# Side-chain swaps in a minibinder against glucans biosynthesis protein D

The target was glucans biosynthesis protein D from Gammaproteobacteria.

Target sequence: MNTNPEKWARRFAVDFVGGDLKAAAPKGIEPVITLSSGEAKQIEILYIEPIDGYRIQFDWYPTSDSTDPVDMRMYLRCQGDAISETWLYQYFPPAPDKRQYVDDRVMS

Starting binder sequence: RLFRFSPNLRFRIAKEFERVSNDGGRPLWRFVSATATVFDLRTGTSRTQPVDDDAYRGFYYYDDDEDALQNFLTRIAPAVLSQ

Predicted complex (target, then binder):
């Protein structure tokens, strides 16, 4: 696995269901992700048979200590053409001292 | 006719997870929230609402357990798609 397990990250999984996505799939579907800050990594697109839809998963990593909102935009593209509406989200990252792993399942 | 493929409706179900452990090189993720958006292309309108169910709270999965992730995420979707 080529992830960086020591870095704090936020994972997003966005399902796109409906429309003509299934008809476009043989031609190739790709996600287009735009972030106002930080980096998107581990970007995957998956066909999800039970809902007949497409799931885009990515991990957001901070690139600064800023707590300014992160504007996230994502849509699906086929052969250079947009084939979905744009997913819009405003993520509010925590302060840097809260950007640490906390596994509250662990009992000592 | 498959109802979940109406040409006039688009659905987006956004799910968030936070990494809560990386011990042993096995990242562990915790479910944070889910939101659903339904677009109606005939009217040009949309609705966005949280997917709030106590059954989803406290879900964790390891990064290498794809089946656990997929089953959980697919369980969230039916409430949105049945509208």
């Amino acid at each position: 696995m080529n992830t960086n397990p020591e870095k704090w990250a936020r994972r997003f999984a966005v399902d796109f269901v409906g429309g003509d996505l299934k008809a476009a799939a043989p031609k190739g579907i790709e996600p287009v992700i735009t972030l106002s800050s930080g980096e998107a990594k581990q970007i995957e697109i998956l066909y999800i048979e039970p809902i007949d839809g497409y799931r885009i998963q990515f991990d957001w990593y901070p690139t600064s200590d800023s707590t300014d909102p992160v504007d996230m935009r994502m849509y699906l593209r086929c052969q250079g053409d947009a084939i979905s509406e744009t997913w819009l989200y405003q993520y509010f990252p925590p302060a840097p001292d809260k950007r640490q792993y906390v596994d509250d399942r662990v009992m000592s | 006719r498959l109802f979940r493929f109406s040409p006039n409706l688009r659905f987006r179900i956004a799910k968030e997870f936070e990494r809560v452990s990386n011990d042993g090189g096995r990242p562990l993720w915790r479910f944070v929230s889910a939101t659903a958006t339904v677009f109606d292309l005939r009217t040009g309108t949309s609705r966005t609402q949280p997917v709030d169910d106590d059954a989803y709270r406290g879900f964790y999965y390891y990064d290498d357990d794809e089946d656990a992730l997929q089953n959980f995420l697919t369980r969230i979707a039916p409430a949105v798609l049945s509208q």

All structures and binding outcomes below came from computation, and none was measured.

## Trial 1: p.Arg12Ser, p.Ile13Arg, p.Ser21Ala

Combining p.Arg12Ser, p.Ile13Arg and p.Ser21Ala was predicted to weaken binding relative to the starting design, which remained the reference. In the binder's first strand, Arg12 had formed a salt bridge with target Glu85, Ile13 had paired its backbone with target Asp15, and Ser21 had rested against target Asp103. The variant could not be placed reliably on the target, so its contacts offered no explanation.

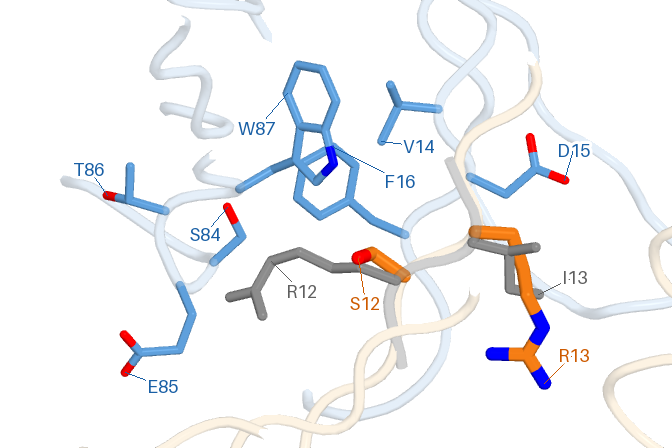
Swaps p.Arg12Ser and p.Ile13Arg, with old side chains in gray, new ones in orange, and target residues including Asp15, Glu85 and Trp87 in blue. Here and below, any dashes link polar atoms that lie close in one sampled model; some don't hold up in repeat predictions, and the text doesn't count them.

## Trial 2: p.Glu18Ile, p.Asp63Ser

The pair p.Glu18Ile and p.Asp63Ser underperformed in silico and was dropped. Binder Glu18 had hydrogen-bonded to target Trp8 and formed a salt bridge with target Arg10, while binder Asp63 had paired with target Arg11. No dependable bound structure emerged. Depriving these arginines of their acidic partners was a plausible cause, though neither swap was tested alone.

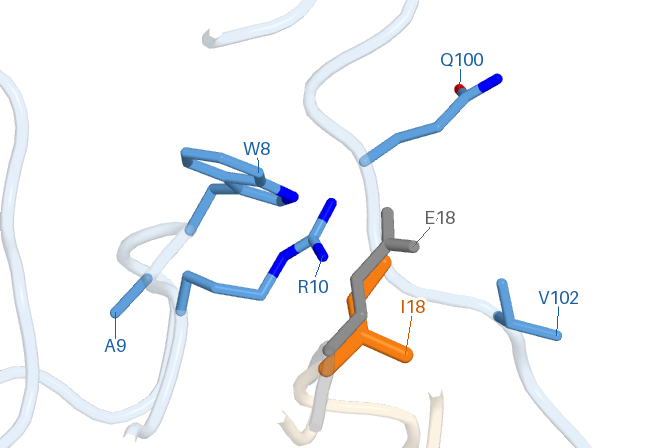
Swap p.Glu18Ile with target Trp8, Arg10 and Val102.

## Trial 3: p.Arg12Ser, p.Ser21Ala

With p.Arg12Ser and p.Ser21Ala, the design came out ahead in the prediction and became the reference. Binder Ser12 gave up the arginine's bonds to target Glu85 and only grazed target Phe16 and Trp87, and binder Ala21 made little contact. The binder shifted, bringing its Leu69 against target Pro50 and Ile51, but the contacts did not clearly explain the gain.

This variant differed from trial 1 only in keeping binder Ile13, which identified p.Ile13Arg as the harmful swap there.

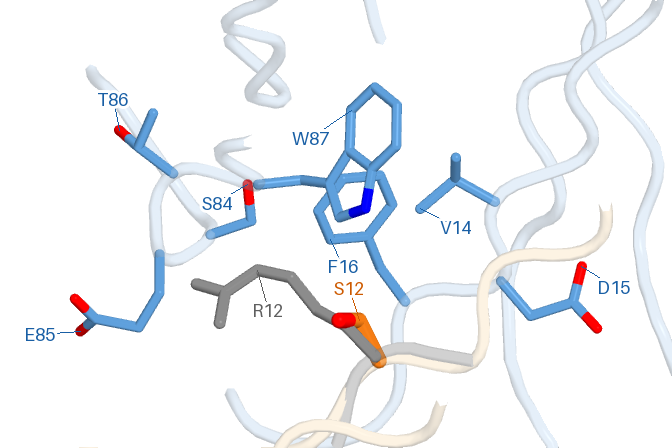
Swap p.Arg12Ser with target Phe16, Glu85 and Trp87.

## Trial 4: p.Arg19Leu

On its own, p.Arg19Leu was predicted to strengthen binding greatly, and it was carried forward. Binder Arg19 had made salt bridges with target Glu6 and Asp59, but had also sat near the positive target Arg11. Leucine kept the backbone bond to target Ala9 and the packing against target Tyr101.

The binder moved again, restoring a salt bridge from its Lys15 to target Asp15 and setting its Ser12 against target Trp87. Relief of charge repulsion in this particular pose may have let the strand settle better.

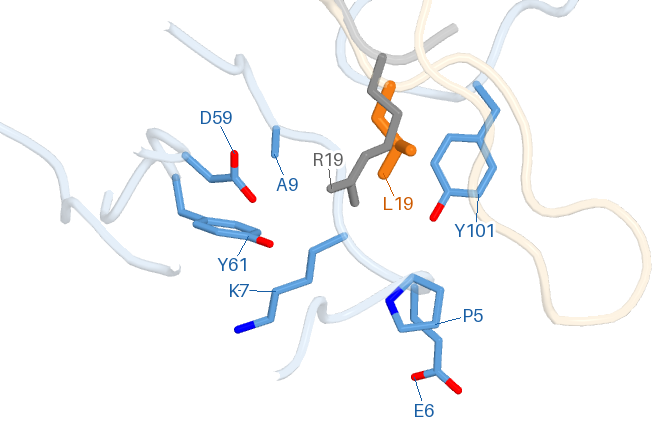
Swap p.Arg19Leu with target Glu6, Ala9, Asp59 and Tyr101.

## Trial 5: p.Leu28Met, p.Tyr60Phe

The swaps p.Leu28Met and p.Tyr60Phe were expected to hurt and were not kept. Binder Leu28 and Tyr60 had both leaned on target Arg105, and the tyrosine had hydrogen-bonded to target Asp104. Neither replacement held a lasting contact, and the pose changed. Phenylalanine lacks tyrosine's hydroxyl, which may have mattered, but the methionine could also have contributed.

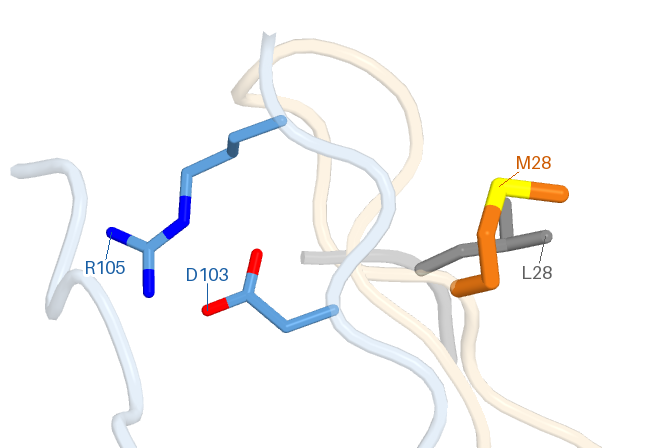
Swap p.Leu28Met with target Asp103 and Arg105.

## Trial 6: p.Ser12Leu, p.Phe39Lys, p.Leu41Asn

Together, p.Ser12Leu, p.Phe39Lys and p.Leu41Asn came out far behind in the prediction. Locally, much looked reasonable: binder Leu12 lay against target Val14, Phe16 and Trp87, and binder Lys39 gained a salt bridge with target Glu85, although binder Asn41 nearly lost touch with that glutamate.

Farther away, binder Tyr61 and Asp63 lost their bonds to target Arg11. Replacing two hydrophobic residues with polar ones may have disturbed the binder's own packing more than a new charge pair could offset.

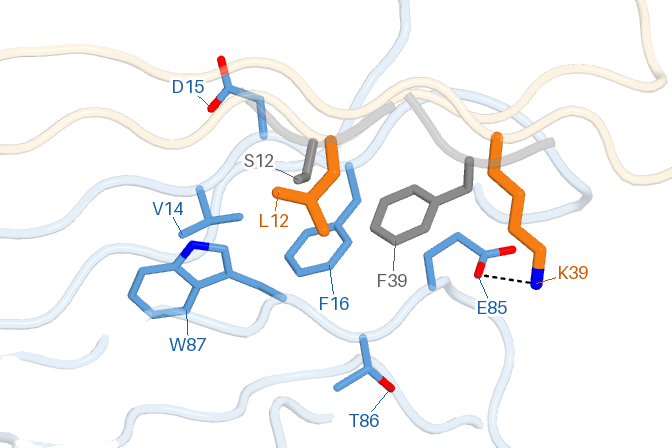
Swaps p.Ser12Leu and p.Phe39Lys with target Val14, Phe16, Glu85 and Trp87.

## Trial 7: p.Ala14Ser

The single swap p.Ala14Ser was predicted to be deleterious, so the reference stood. Binder Ala14 had nestled against target Val14 and Trp87, whereas serine kept only the tryptophan contact. The backbone bond between binder Leu19 and target Ala9 also disappeared. This nonpolar patch probably suited a methyl group better than a hydroxyl, which is costly to bury without a partner.

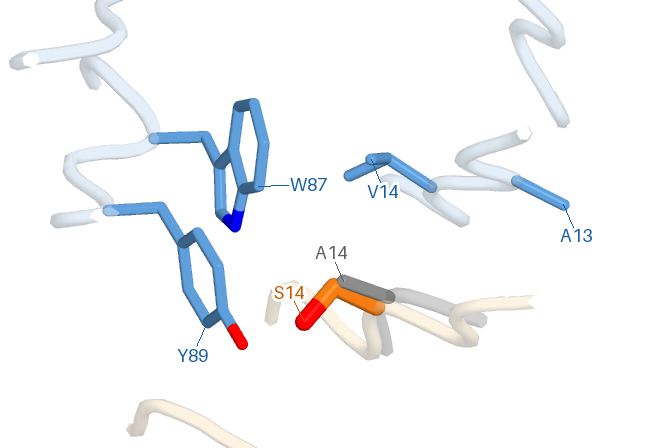
Swap p.Ala14Ser with target Val14 and Trp87.

## Trial 8: p.Arg10Ser, p.Tyr61Phe

A variant carrying p.Arg10Ser and p.Tyr61Phe underperformed badly in silico and was set aside. Binder Arg10 had stretched across target Gly18, Gly19 and Glu85. The shorter serine hydrogen-bonded to that glutamate but no longer reached target Gly19. At binder position 61, removing the hydroxyl ended a hydrogen bond to target Arg11. Either loss, or both, could have driven the result.

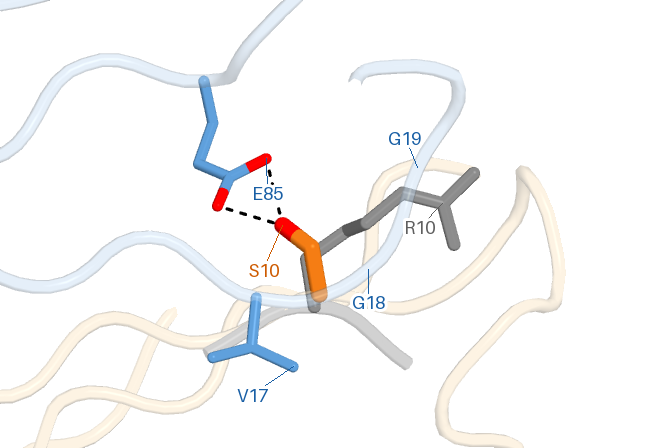
Swap p.Arg10Ser with target Gly18, Gly19 and Glu85.

## Trial 9: p.Leu19Arg, p.Asp23Val, p.Ala77Ser

The set p.Leu19Arg, p.Asp23Val and p.Ala77Ser was predicted to be beneficial and became the new reference. Binder Arg19 hydrogen-bonded to target Tyr61 and the backbone of target Lys7, this time without crowding target Arg11. Valine at binder position 23 sacrificed a salt bridge with target Arg105 but removed a negative charge beside target Asp103. Next door, binder Asn22 gained backbone bonds to target Val102 and Asp104. In the binder's helix, Ser77 traded alanine's contact with target Ile51 for a hydrogen bond to target Asp15.

Since leucine had been much preferred in trial 4, the other two swaps probably either outweighed the arginine's return or gave it a better setting.

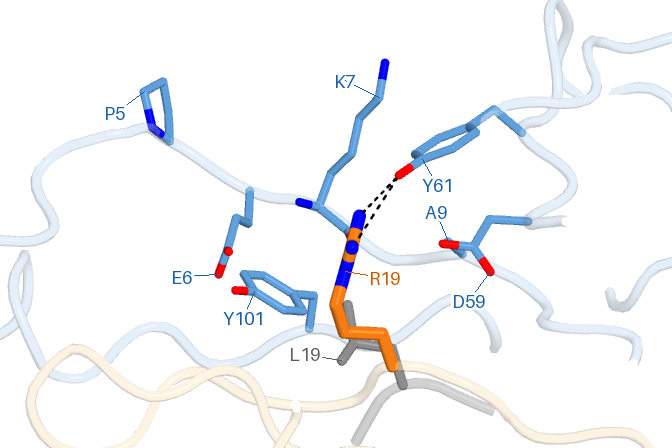
Swap p.Leu19Arg with target Lys7, Ala9, Tyr61 and Tyr101.

## Trial 10: p.Arg19Phe, p.Gly25Tyr

Introducing p.Arg19Phe and p.Gly25Tyr was predicted to weaken binding, and both were discarded. Binder Phe19 rested on target Pro5 and Tyr101 but lacked the arginine's hydrogen bonds, including the backbone pairing with target Ala9 that leucine had preserved. Binder Tyr25 found no stable partner, and the neighbouring Gly24 lost its bond to target Asp104. Either ring may have been too bulky for the local backbone arrangement.

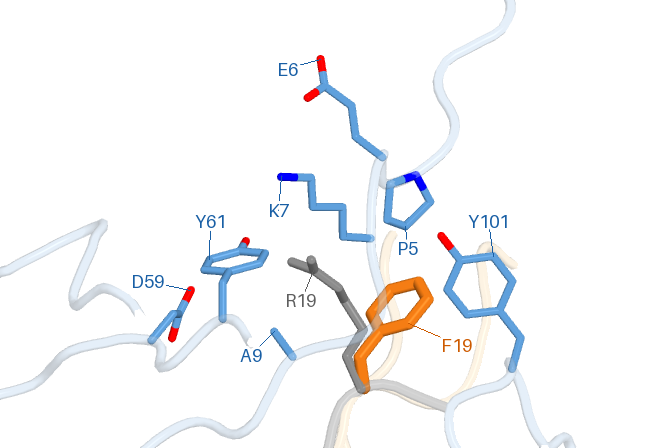
Swap p.Arg19Phe with target Pro5, Ala9 and Tyr101.

## Trial 11: p.Ser12Lys, p.Ala14Ser

Pairing p.Ser12Lys with p.Ala14Ser was expected to hurt considerably, leaving the reference unchanged. Binder Lys12 reached target Phe16 and Trp87, making more contact than serine had, while binder Ser14 only brushed target Val14 and Trp87. That loosening agreed with trial 7, although the larger penalty could not be assigned to lysine because the reference had changed in between.

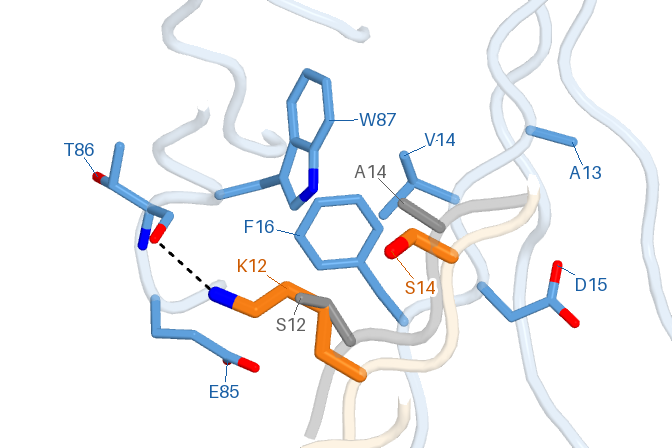
Swaps p.Ser12Lys and p.Ala14Ser with target Val14, Phe16 and Trp87.

## Trial 12: p.Arg10Tyr, p.Val23Asp

With p.Arg10Tyr and p.Val23Asp, the design fell far behind the reference in the prediction. Binder Tyr10 covered target Gly18, Gly19 and Glu85 as arginine had, and binder Asp23 merely skimmed target Arg105. However, the pose shifted, separating binder Lys15 from target Asp15 and binder Glu18 from target Trp8 and Arg10. Both swaps made the binder more negative near acidic target residues, a possible cause of the movement.

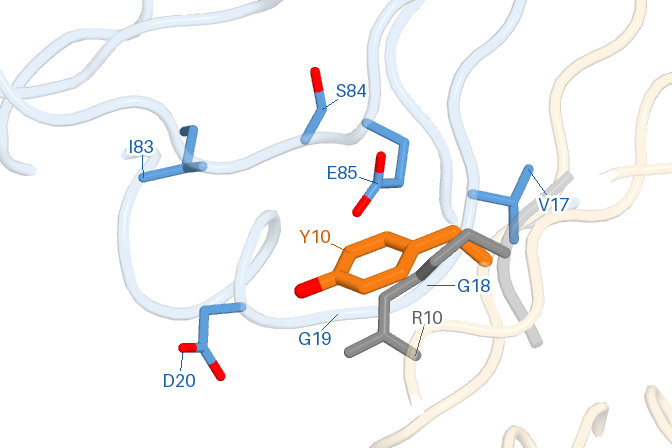
Swap p.Arg10Tyr with target Gly18, Gly19, Asp20 and Glu85.

## Trial 13: p.Lys15Asp, p.Thr35Glu, p.Ser77Ala

The combination of p.Lys15Asp, p.Thr35Glu and p.Ser77Ala underperformed in silico and was not adopted. Binder position 15 kept its backbone bond to target Ala13, and binder position 35 still touched target Tyr89. Binder Ala77 returned to target Ile51. The likeliest cost lay at target Asp15, which lost both the lysine's salt bridge and the serine's hydrogen bond.

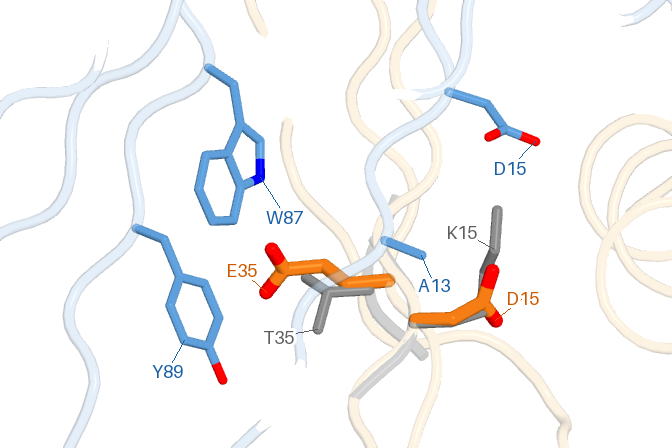
Swaps p.Lys15Asp and p.Thr35Glu with target Ala13, Asp15 and Tyr89.

## Trial 14: p.Glu18Arg, p.Asn22Leu, p.Gly25Leu

Swapping in p.Glu18Arg, p.Asn22Leu and p.Gly25Leu was predicted to be strongly deleterious, and the reference held. Reversing the charge at binder position 18 replaced bonds to target Trp8 and Arg10 with bonds to target Val102 and Asp104. Binder Asn22 had engaged target Glu6 and the target loop from Val102 to Arg105, but neither new leucine held on to anything. The binder shifted, suggesting that the arginine's new bonds were a poor substitute for the old polar network.

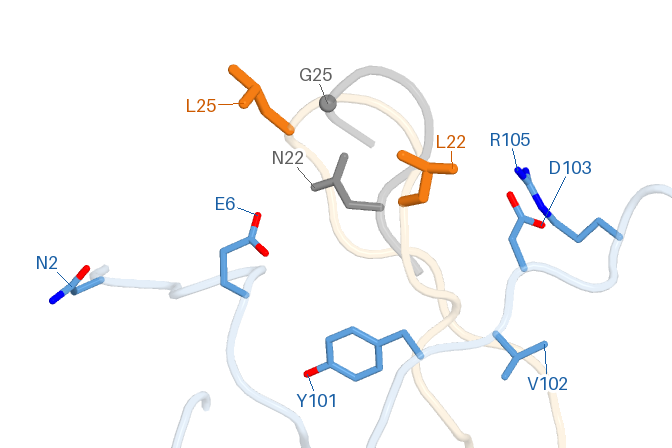
Swaps p.Asn22Leu and p.Gly25Leu with target Glu6, Val102, Asp103 and Arg105.

## Trial 15: p.Gly24Asn, p.Gly25Asn, p.Leu69Val

The swaps p.Gly24Asn, p.Gly25Asn and p.Leu69Val were predicted to weaken binding sharply and were dropped. Binder Gly24 had made a backbone hydrogen bond to target Asp104, while binder Gly25 and Leu69 had been marginal to the interface. None of the replacements kept a consistent contact. Glycine permits backbone angles that most residues disfavor, so the loop may have changed shape, though the helix swap could also have mattered: binder Thr74 lost its bond to target Arg55.

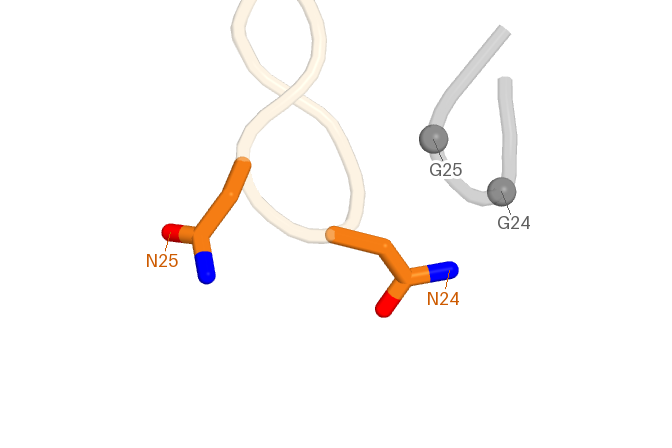
Swaps p.Gly24Asn and p.Gly25Asn, with the old binder overlaid on the new pose and no target residue near enough to draw.

## Trial 16: p.Arg1Glu, p.Ile13Leu, p.Ala21Gln

A design with p.Arg1Glu, p.Ile13Leu and p.Ala21Gln came out far behind the reference in the prediction. Binder position 1 stayed off the interface, and binder Leu13 kept the backbone pairing with target Asp15. Binder Gln21 lay against target Tyr101 and bonded to the backbone of target Val102, where alanine had packed. Nearby, binder Glu18 and Arg19 lost hydrogen bonds to target Trp8 and Tyr61, respectively. The swapped residues' own contacts did not account for so large a drop.

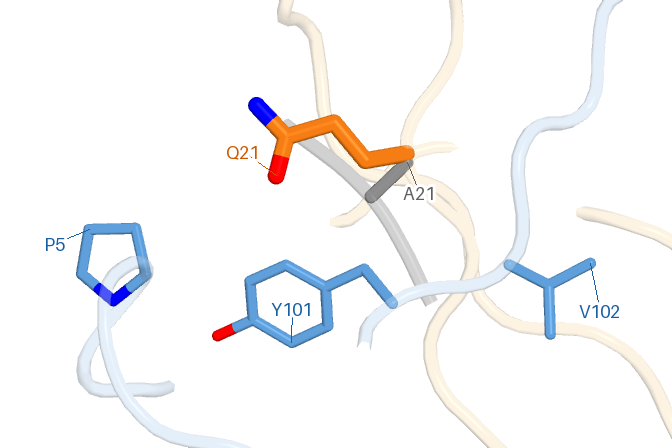
Swap p.Ala21Gln with target Pro5, Tyr101 and Val102.

## Trial 17: p.Phe5Arg, p.Pro27Ser

Together, p.Phe5Arg and p.Pro27Ser were predicted to be roughly neutral, and the reference was retained. Neither original residue had a regular partner on the target. Binder Arg5 only grazed target Val17 and Ile51, as binder Ser27 did target Glu6. Their peripheral location probably explained why such large chemical changes mattered so little.

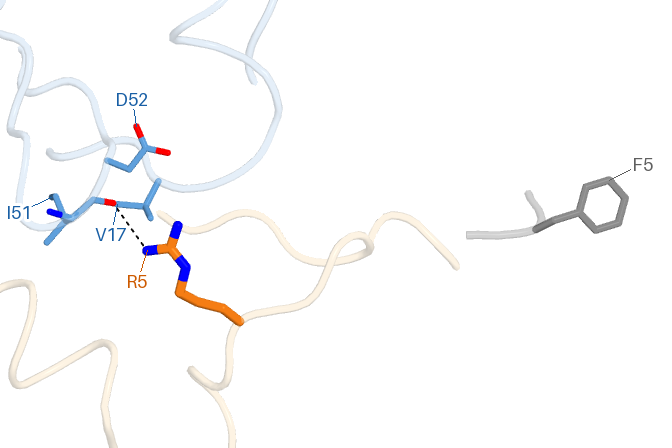
Swap p.Phe5Arg with target Val17, Ile51 and Asp52, the old binder overlaid on the new pose.

## Trial 18: p.Ala21Glu

By itself, p.Ala21Glu was expected to hurt and was not kept. Binder Ala21 had fitted against target Val102, whereas glutamate lay against target Tyr101, much as glutamine had. Binder Thr35 also lost contact with target Tyr89. A small side chain seemed to suit this position, and negative charge near target Asp103 and Asp104 may have added a penalty.

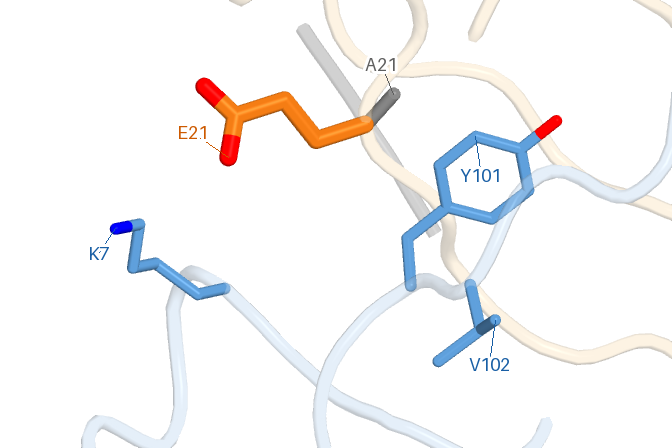
Swap p.Ala21Glu with target Lys7, Tyr101 and Val102.

## Trial 19: p.Thr74Ile

The lone swap p.Thr74Ile underperformed by a wide margin in silico and was rejected. Binder Thr74 had touched target Pro50 and hydrogen-bonded to target Arg55. Isoleucine, similarly branched but larger and without a hydroxyl, kept only the proline contact. Distant packing also loosened, including binder Ala14 against target Val14 and binder Leu41 against target Glu85. The hydroxyl may therefore have helped seat the whole binder.

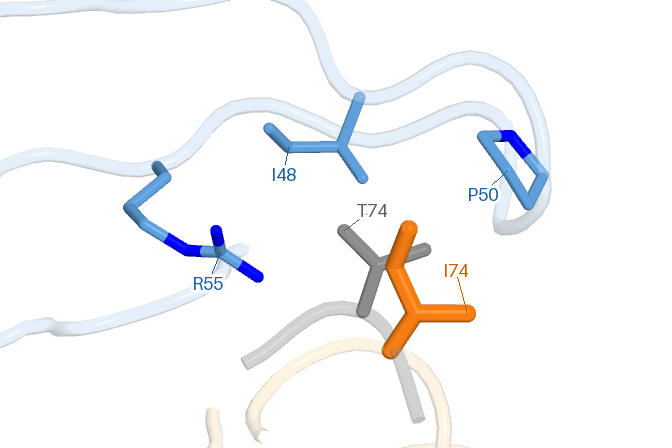
Swap p.Thr74Ile with target Ile48, Pro50 and Arg55.

## The best design and what the target favored

The best design was the reference from trial 9, which came out far ahead of the start in the prediction and had a confidently modelled interface. It carried p.Arg12Ser, p.Ser21Ala, p.Asp23Val and p.Ala77Ser, with binder position 19 back at arginine.

Final binder sequence: RLFRFSPNLRFSIAKEFERVANVGGRPLWRFVSATATVFDLRTGTSRTQPVDDDAYRGFYYYDDDEDALQNFLTRISPAVLSQ

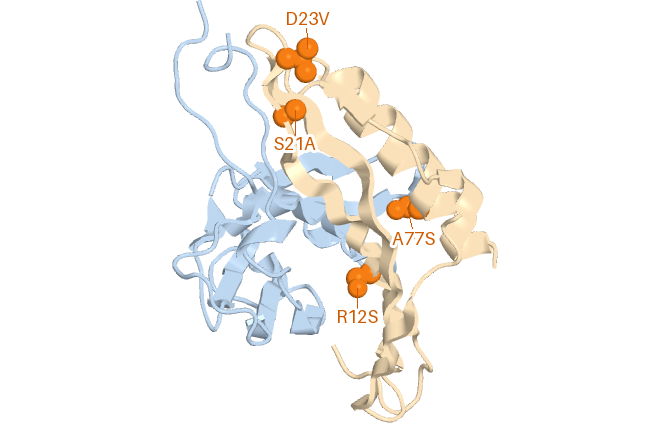
The whole final complex, with the target in pale blue, the binder in pale orange, and side chains that differ from the start as orange spheres.

The predictions favored a binder strand pairing backbone to backbone with target residues Ala9 to Val17, then continuing along target Val102 to Asp104 through binder Val20, Asn22 and Gly24. Along that strand they favored isoleucine over arginine at 13, small nonpolar side chains at 14 and 21 and, less certainly, serine at 12 and an uncharged residue at 23. Binder position 19 depended on context: leucine was much preferred in the only isolated comparison, yet the best design had arginine.

Around the strand, the favored designs gave the target's charges complementary partners. Binder Glu16 and Glu18 met target Arg10, binder Tyr61 and Asp63 met target Arg11, and binder Lys15 and Ser77 met target Asp15. Binder Thr74 hydrogen-bonded to target Arg55, while binder Arg10, Phe39 and Leu41 packed around target Glu85.

The predictions argued most directly against serine at binder position 14, arginine at 13, glutamate at 21 and isoleucine at 74. Combined swaps also suggested keeping the binder's loop glycines at 24 and 25 and its tyrosine hydroxyls at 60 and 61, and avoiding charge reversals at 15 and 18.